# Fitting a minibinder to a DUF2513 domain-containing protein

The binder covers a patch of its target, a DUF2513 domain-containing protein, where a leucine-rich loop runs into a short helix beside a set of strands. It is a helical minibinder of 63 residues. None of these binders was made or tested, so all structures and effects on binding are predictions.

Target sequence: MKLNHDCIRAVLLELEDRLSLNGLLLPNDLEAFNSYQKFGEDEFIYCLDKLIEAGFLVGYIQRLDDSIYTYSVSSITWNGHEYLDTIRDNKVWHDSKKIASKFTSVSLSLMSEIASKVILKSLHLDEL

Starting binder: SREKLIEAAEIAIKLLKDNGLLDPAKEIKDELEEFKKTGDPKLAKRLMKHFYAVMMYFYEKNQ

This is the structural model for those sequences.
């Protein structure tokens, strides 16, 4: 499956809103996310898996049988928060996607670098 | 079986409570009580998913 950066962003924003200190989100909590409904099960689970693999979430995914997955999320990591902060702003995100669209595929690492440069450019545009 | 699933759910609830995770414990408890009333196979599947999610969380935490 190709990484959907809109799904990644939506999932991170919702996790930030739903997670509490010492919390644990179970399948029913996660399946109630607007991003789960919007992107569907396969896309949502894939985004969770890649966010965990990238070290942006503390969470677990296990396949129970051919079509049944279980999962949980307990926190967003420091690196996860740093990434979310680069892509949070709607204008930064829109501009970052424009740049990213010139490529067939963009990693989370490259998207973070693009979004950081979009932010710096915006700051320079305010200078005289 | 039904009996084994109920027992598994109660184990998960106790582990969560003993570790101060009261909101997820209540969530599974409410789901378990609904399953006991209805016998709904969709609730059984969700209880199974919750049981394994809780066990995996504690297994990995204790590594």

Each variant is built on the baseline, the best design so far, and compared with it. Target residues are always labelled as such; all others belong to the binder.

## Helix 3 and its surroundings

Q: What does mutating Tyr59 to Asp do?

A: Predicted affinity is about the same, and the baseline stays. Neither side chain at this helix 3 position keeps in touch with the target, which probably explains the indifference.

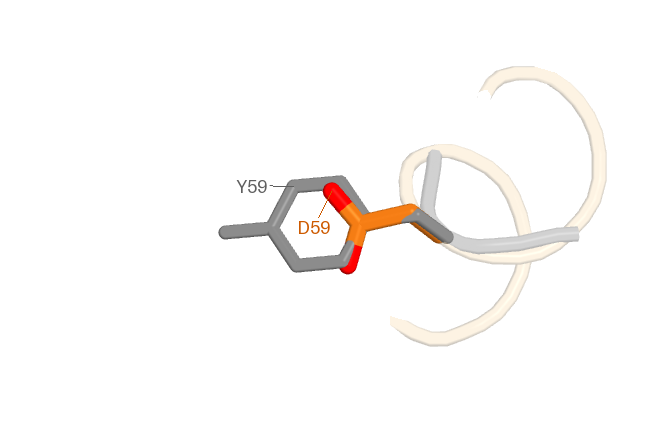
Tyr59 to Asp, with the old side chain gray and the new one orange; target residues, blue in close-ups, are too distant to appear. Each close-up shows one of several predicted models, with close polar atoms joined by dashes; a bond that most other predictions lack is treated as absent in the text.

Q: What about Ala53 to Ile?

A: The variant is predicted to bind far more weakly and is dropped. Ala53, in helix 3, rests against target Pro27; isoleucine also reaches target Leu24, Leu26, Thr70 and Ser72. Meanwhile Lys45 and Lys49 lose some packing, suggesting that the branched side chain wedges the surfaces apart.

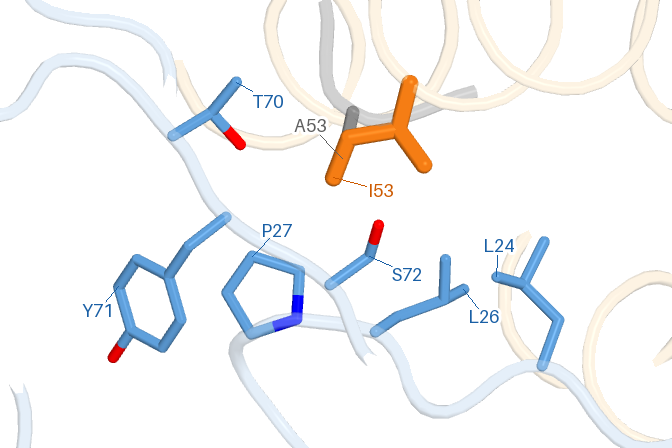
Ala53 to Ile, among target Leu24, Leu26, Pro27, Thr70 and Ser72.

Q: How do Leu21 to Glu, Lys45 to Glu and His50 to Trp fare together?

A: They are predicted to destabilize the complex greatly, and none is kept. Originally, loop residue Leu21 meets target Leu24, Lys45 meets target Ile68, and His50 lies along target Leu26, Pro27 and Asn28. The variant cannot be placed reliably, and no single mutation can be blamed.

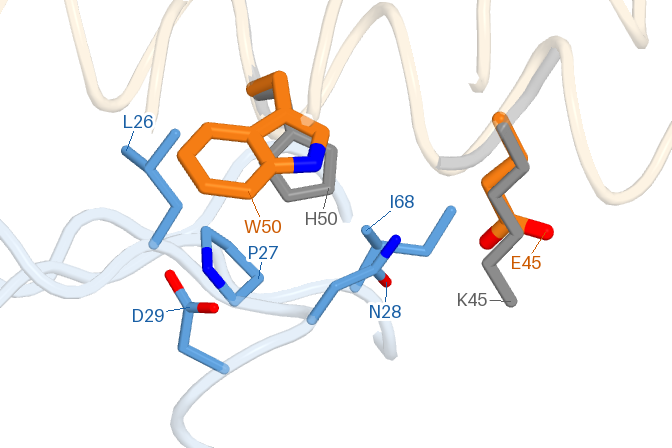
His50 to Trp and Lys45 to Glu, overlaid on the earlier pose near target Pro27, Asn28 and Ile68.

Q: What follows from changing Glu27 to Ser?

A: Predicted binding hardly moves, so Glu27 stays. Serine removes a helix 2 negative charge near target Asp29 but only grazes target Asn28. Any repulsion between the two acids therefore seems to cost little.

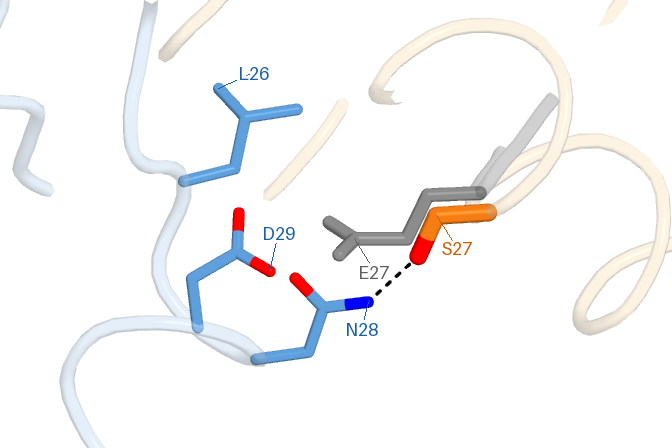
Glu27 to Ser, beside target Leu26, Asn28 and Asp29.

Q: What happens with Val54 to Leu, Met56 to Val and Tyr57 to Glu?

A: Predicted affinity is far lower, and the set is discarded. In the baseline, Val54 brushes target Leu26, Met56 covers target Tyr60 and Gln62, and Tyr57 leans on target Leu24. Disturbed hydrophobic packing is plausible, but the variant has no dependable bound structure to show it.

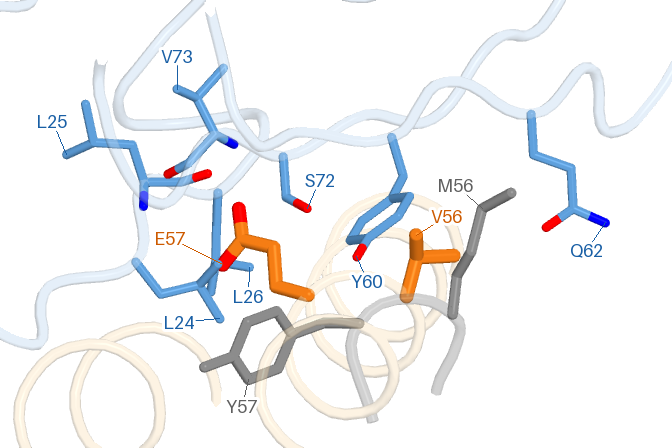
Met56 to Val and Tyr57 to Glu, overlaid on the earlier pose near target Leu24, Tyr60 and Gln62.

## The target's strands

Q: How does the complex respond to changing Met48 to Tyr?

A: The mutation is predicted to stabilize it and enters the baseline. Methionine, in helix 3, only skims target Leu64 and Ile68, whereas tyrosine settles against target Leu64. Its broad, rigid ring probably offers that leucine a better surface.

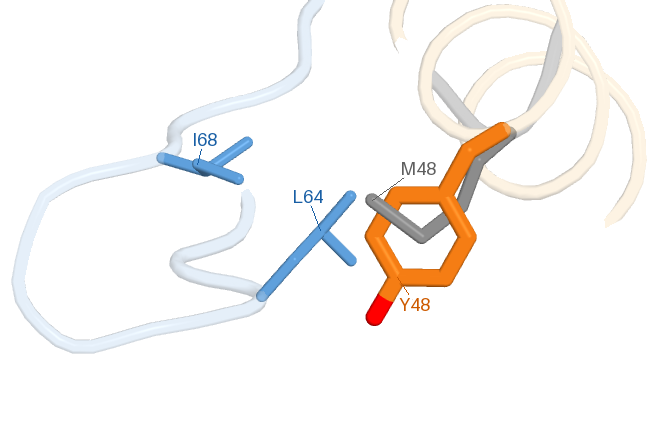
Met48 to Tyr, beside target Leu64 and Ile68.

Q: And Met56 to His?

A: This variant is predicted to bind more weakly, so Met56 remains. Methionine spans target Tyr60, Ile61 and Gln62; histidine retains only the tyrosine. A flexible, nonpolar chain seems to follow this strand better than a polar ring.

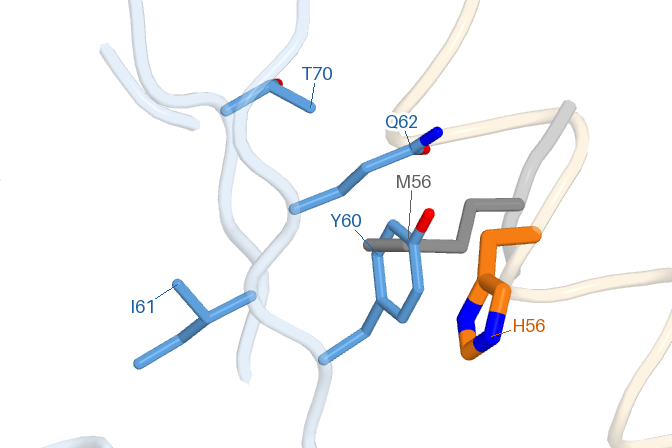
Met56 to His, with target Tyr60, Ile61, Gln62 and Thr70.

## The target's loop and short helix

Q: What does Val54 to Leu do alone?

A: It is predicted to destabilize the complex greatly and is set aside. Leucine presses on target Leu26, which valine only brushes, while Pro24 loses its contact with that residue. The extra bulk may crowd the junction of the binder's helices.

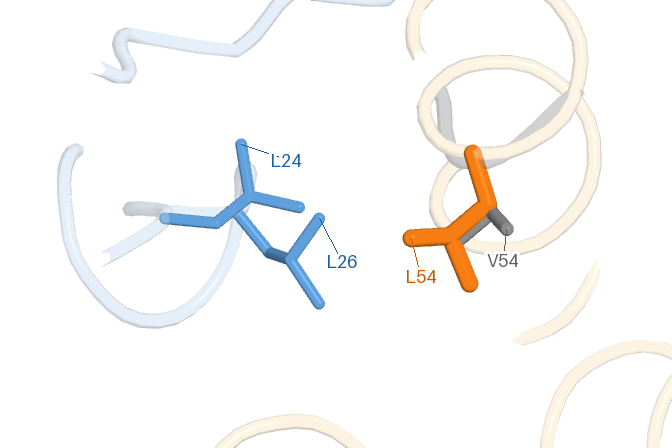
Val54 to Leu, near target Leu24 and Leu26.

Q: What comes of mutating Ala53 to Asp?

A: Predicted affinity is much lower, and alanine stays. No trustworthy placement emerges for the variant. Since Ala53 sits against target Pro27 and isoleucine also fares badly, the site probably lacks room; burying a charge could add to the cost.

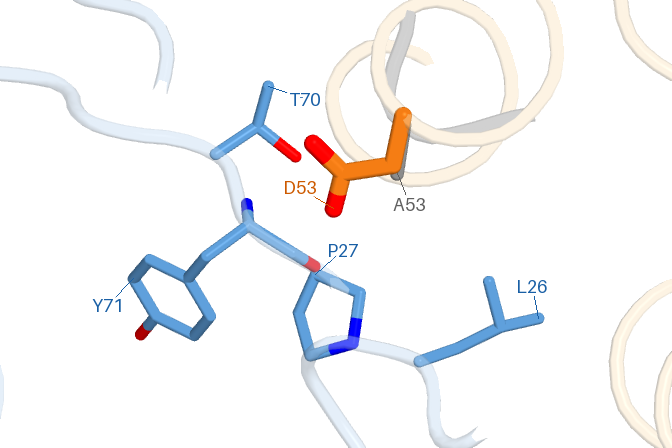
Ala53 to Asp, overlaid on the earlier pose near target Leu26, Pro27, Thr70 and Tyr71.

Q: What about reversing a charge, Glu27 to Lys?

A: Predicted binding is essentially unchanged, as is the baseline. Lysine turns the like-charge pairing with target Asp29 into a salt bridge. However, Pro24 leaves target Leu26 and Arg46 loses its hydrogen bond to target Asn28, so gains and losses may cancel.

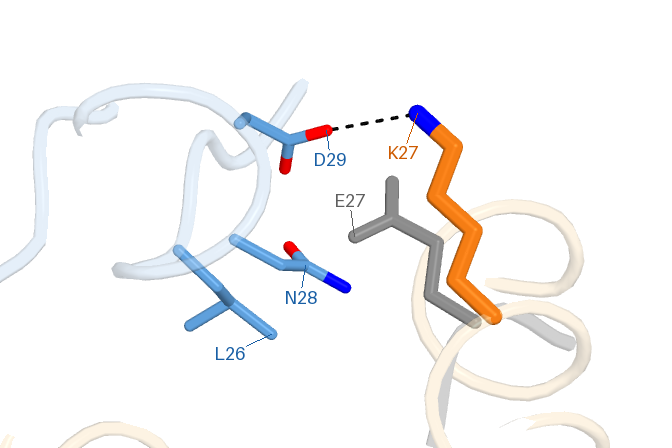
Glu27 to Lys, with target Leu26, Asn28 and Asp29.

Q: How does Leu16 to Ile fare?

A: The variant is predicted to bind more weakly and is not kept. Leu16, in helix 1, grazes target Leu24, while isoleucine makes no lasting contact. So small a loss hardly explains the result.

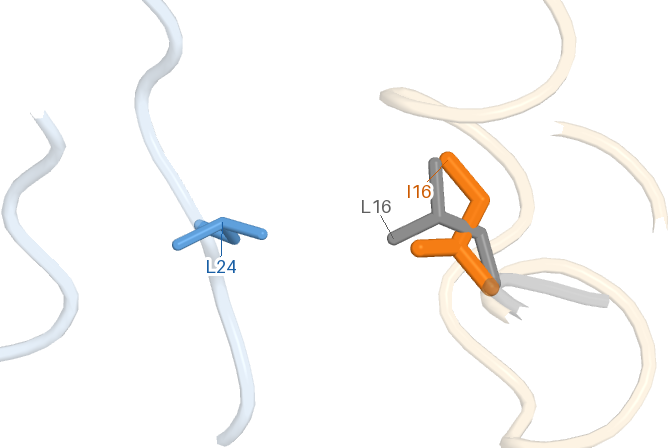
Leu16 to Ile, near target Leu24.

Q: What is the effect of Glu27 to His?

A: Predicted affinity is lower, so Glu27 remains. Histidine hydrogen-bonds to target Asp29 in place of the like-charge pairing, and Arg46 loses its bond to target Asn28. The lysine variant loses that bond too without penalty, so the cause is unclear.

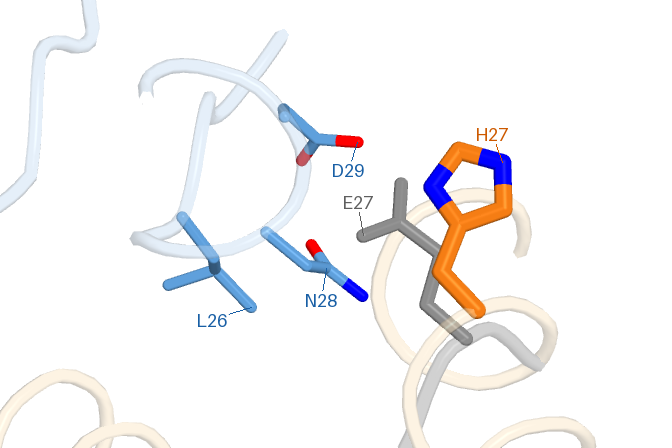
Glu27 to His, beside target Leu26, Asn28 and Asp29.

Q: What do Pro24 to Glu, Glu27 to Ser and His50 to Asp do together?

A: They are predicted to stabilize the complex, and all join the baseline. Pro24 lies on target Leu26; Glu24 instead meets target Leu24 and hydrogen-bonds to its backbone. Ser27 removes the charge near target Asp29 and hydrogen-bonds to target Asn28. Asp50 gives up histidine's contact with target Leu26 but keeps the bond to the backbone of target Asn28. Better polar pairing may be responsible, though no mutation earns individual credit; serine alone makes little difference in the starting design.

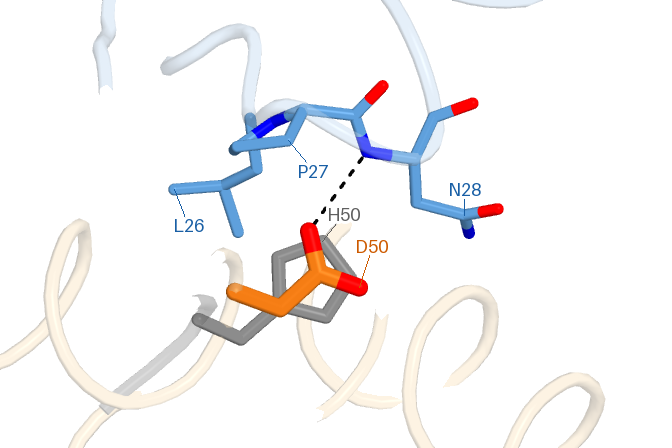
His50 to Asp, with target Leu26, Pro27 and Asn28.

Q: What results from changing Glu31 to Leu?

A: The mutation is predicted to destabilize the complex and is dropped. Both side chains reach from helix 2 to target Asn28, but with leucine, Ser27 loses a hydrogen bond to that residue and Arg46 loses packing nearby. This polar patch may prefer a polar neighbor.

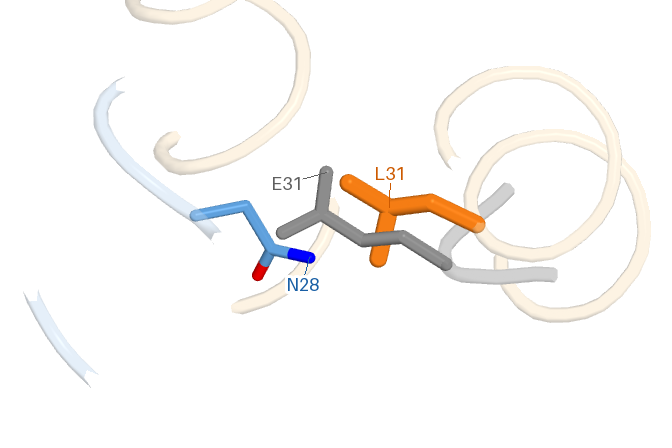
Glu31 to Leu, beside target Asn28.

Q: What about Asp23 to Arg?

A: This variant is predicted to bind more tightly and becomes the baseline. Aspartate, in helix 2, has no persistent target contact. Arginine forms a salt bridge with target Asp29 and a hydrogen bond to the backbone of target Leu24, so its length and positive charge both appear useful.

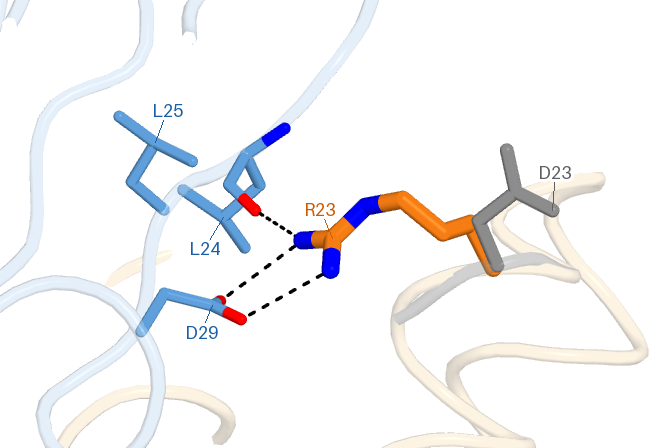
Asp23 to Arg, with target Leu24, Leu25 and Asp29.

## The target's acidic patch and neighboring surfaces

Q: How do Lys49 to Gln, Met56 to Gln and Tyr57 to Lys fare together?

A: Predicted affinity is far lower, and the baseline stands. Gln49 lacks lysine's salt bridges to target Glu31 and Glu41, and Gln56 keeps target Tyr60 but loses target Gln62. Lys57 adds a hydrogen bond to target Ser74, while Asp50 lets go of target Pro27 and Asn28. The missing salt bridges may matter, but their share is not isolated.

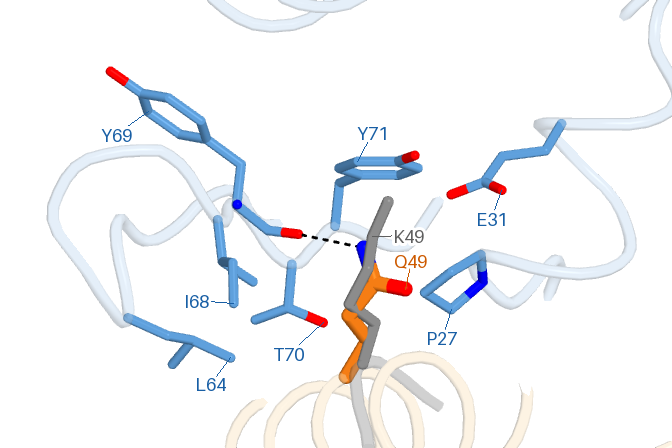
Lys49 to Gln, among target Pro27, Glu31, Ile68, Tyr69, Thr70 and Tyr71.

Q: What does Arg46 to Trp do?

A: Predicted affinity stays about level, so Arg46 is retained. From helix 3, arginine lies across target Pro27, Asn28 and Glu31. Tryptophan still touches target Asn28 and hydrogen-bonds to target Glu31, apparently an even trade.

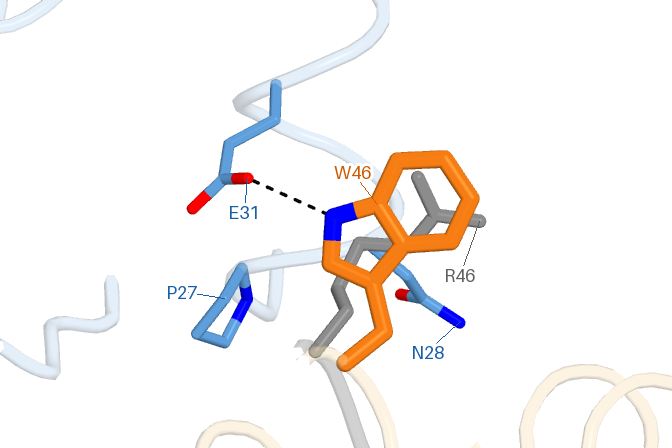
Arg46 to Trp, beside target Pro27, Asn28 and Glu31.

Q: What happens on mutating Leu16 to Phe?

A: The variant is predicted to bind more weakly, and leucine stays. The ring fits against target Leu24 and Leu26, which leucine only skims, but Ala53 parts from target Pro27. As isoleucine also fares worse, leucine's shape may help position the binder's helices.

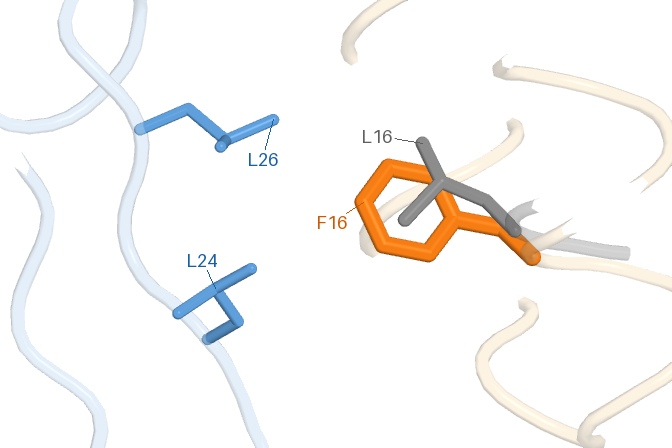
Leu16 to Phe, near target Leu24 and Leu26.

## The whole interface

The best design carries Asp23 to Arg, Pro24 to Glu, Glu27 to Ser, Met48 to Tyr and His50 to Asp. Its predicted affinity is far higher than the starting binder's, and its interface is modelled with confidence.

Final binder: SREKLIEAAEIAIKLLKDNGLLREAKSIKDELEEFKKTGDPKLAKRLYKDFYAVMMYFYEKNQ

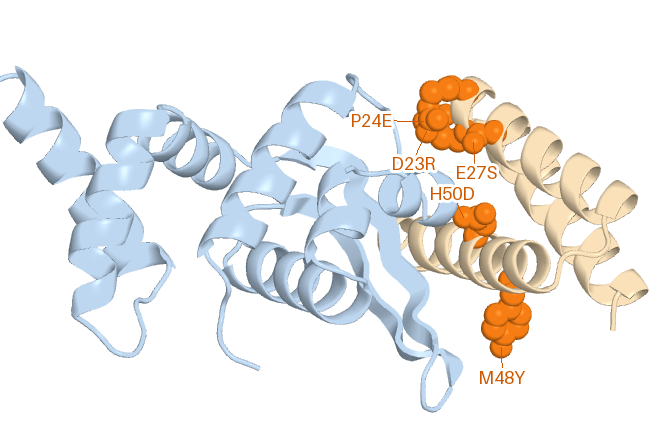
The final complex, with the target pale blue, the binder pale orange and mutated side chains as orange spheres.

The predictions favor hydrophobic cover from helix 3: Tyr48 and Tyr52 on target Leu64, flexible Met56 over target Tyr60 and Gln62, and Tyr57 on target Leu24. Around the target's loop and helices, they favor polar partners: long, positive Arg23 for target Asp29, Lys49 for target Glu31 and Glu41, and the hydrogen-bonding combination of Glu24, Ser27 and Asp50.

They also favor keeping Ala53 and Val54 small, Glu31 polar and position 16 a leucine. They disfavor bulk or negative charge at position 53 and histidine at 27 or 56. On this surface, an added contact is no guarantee of higher predicted affinity, especially when it displaces existing ones.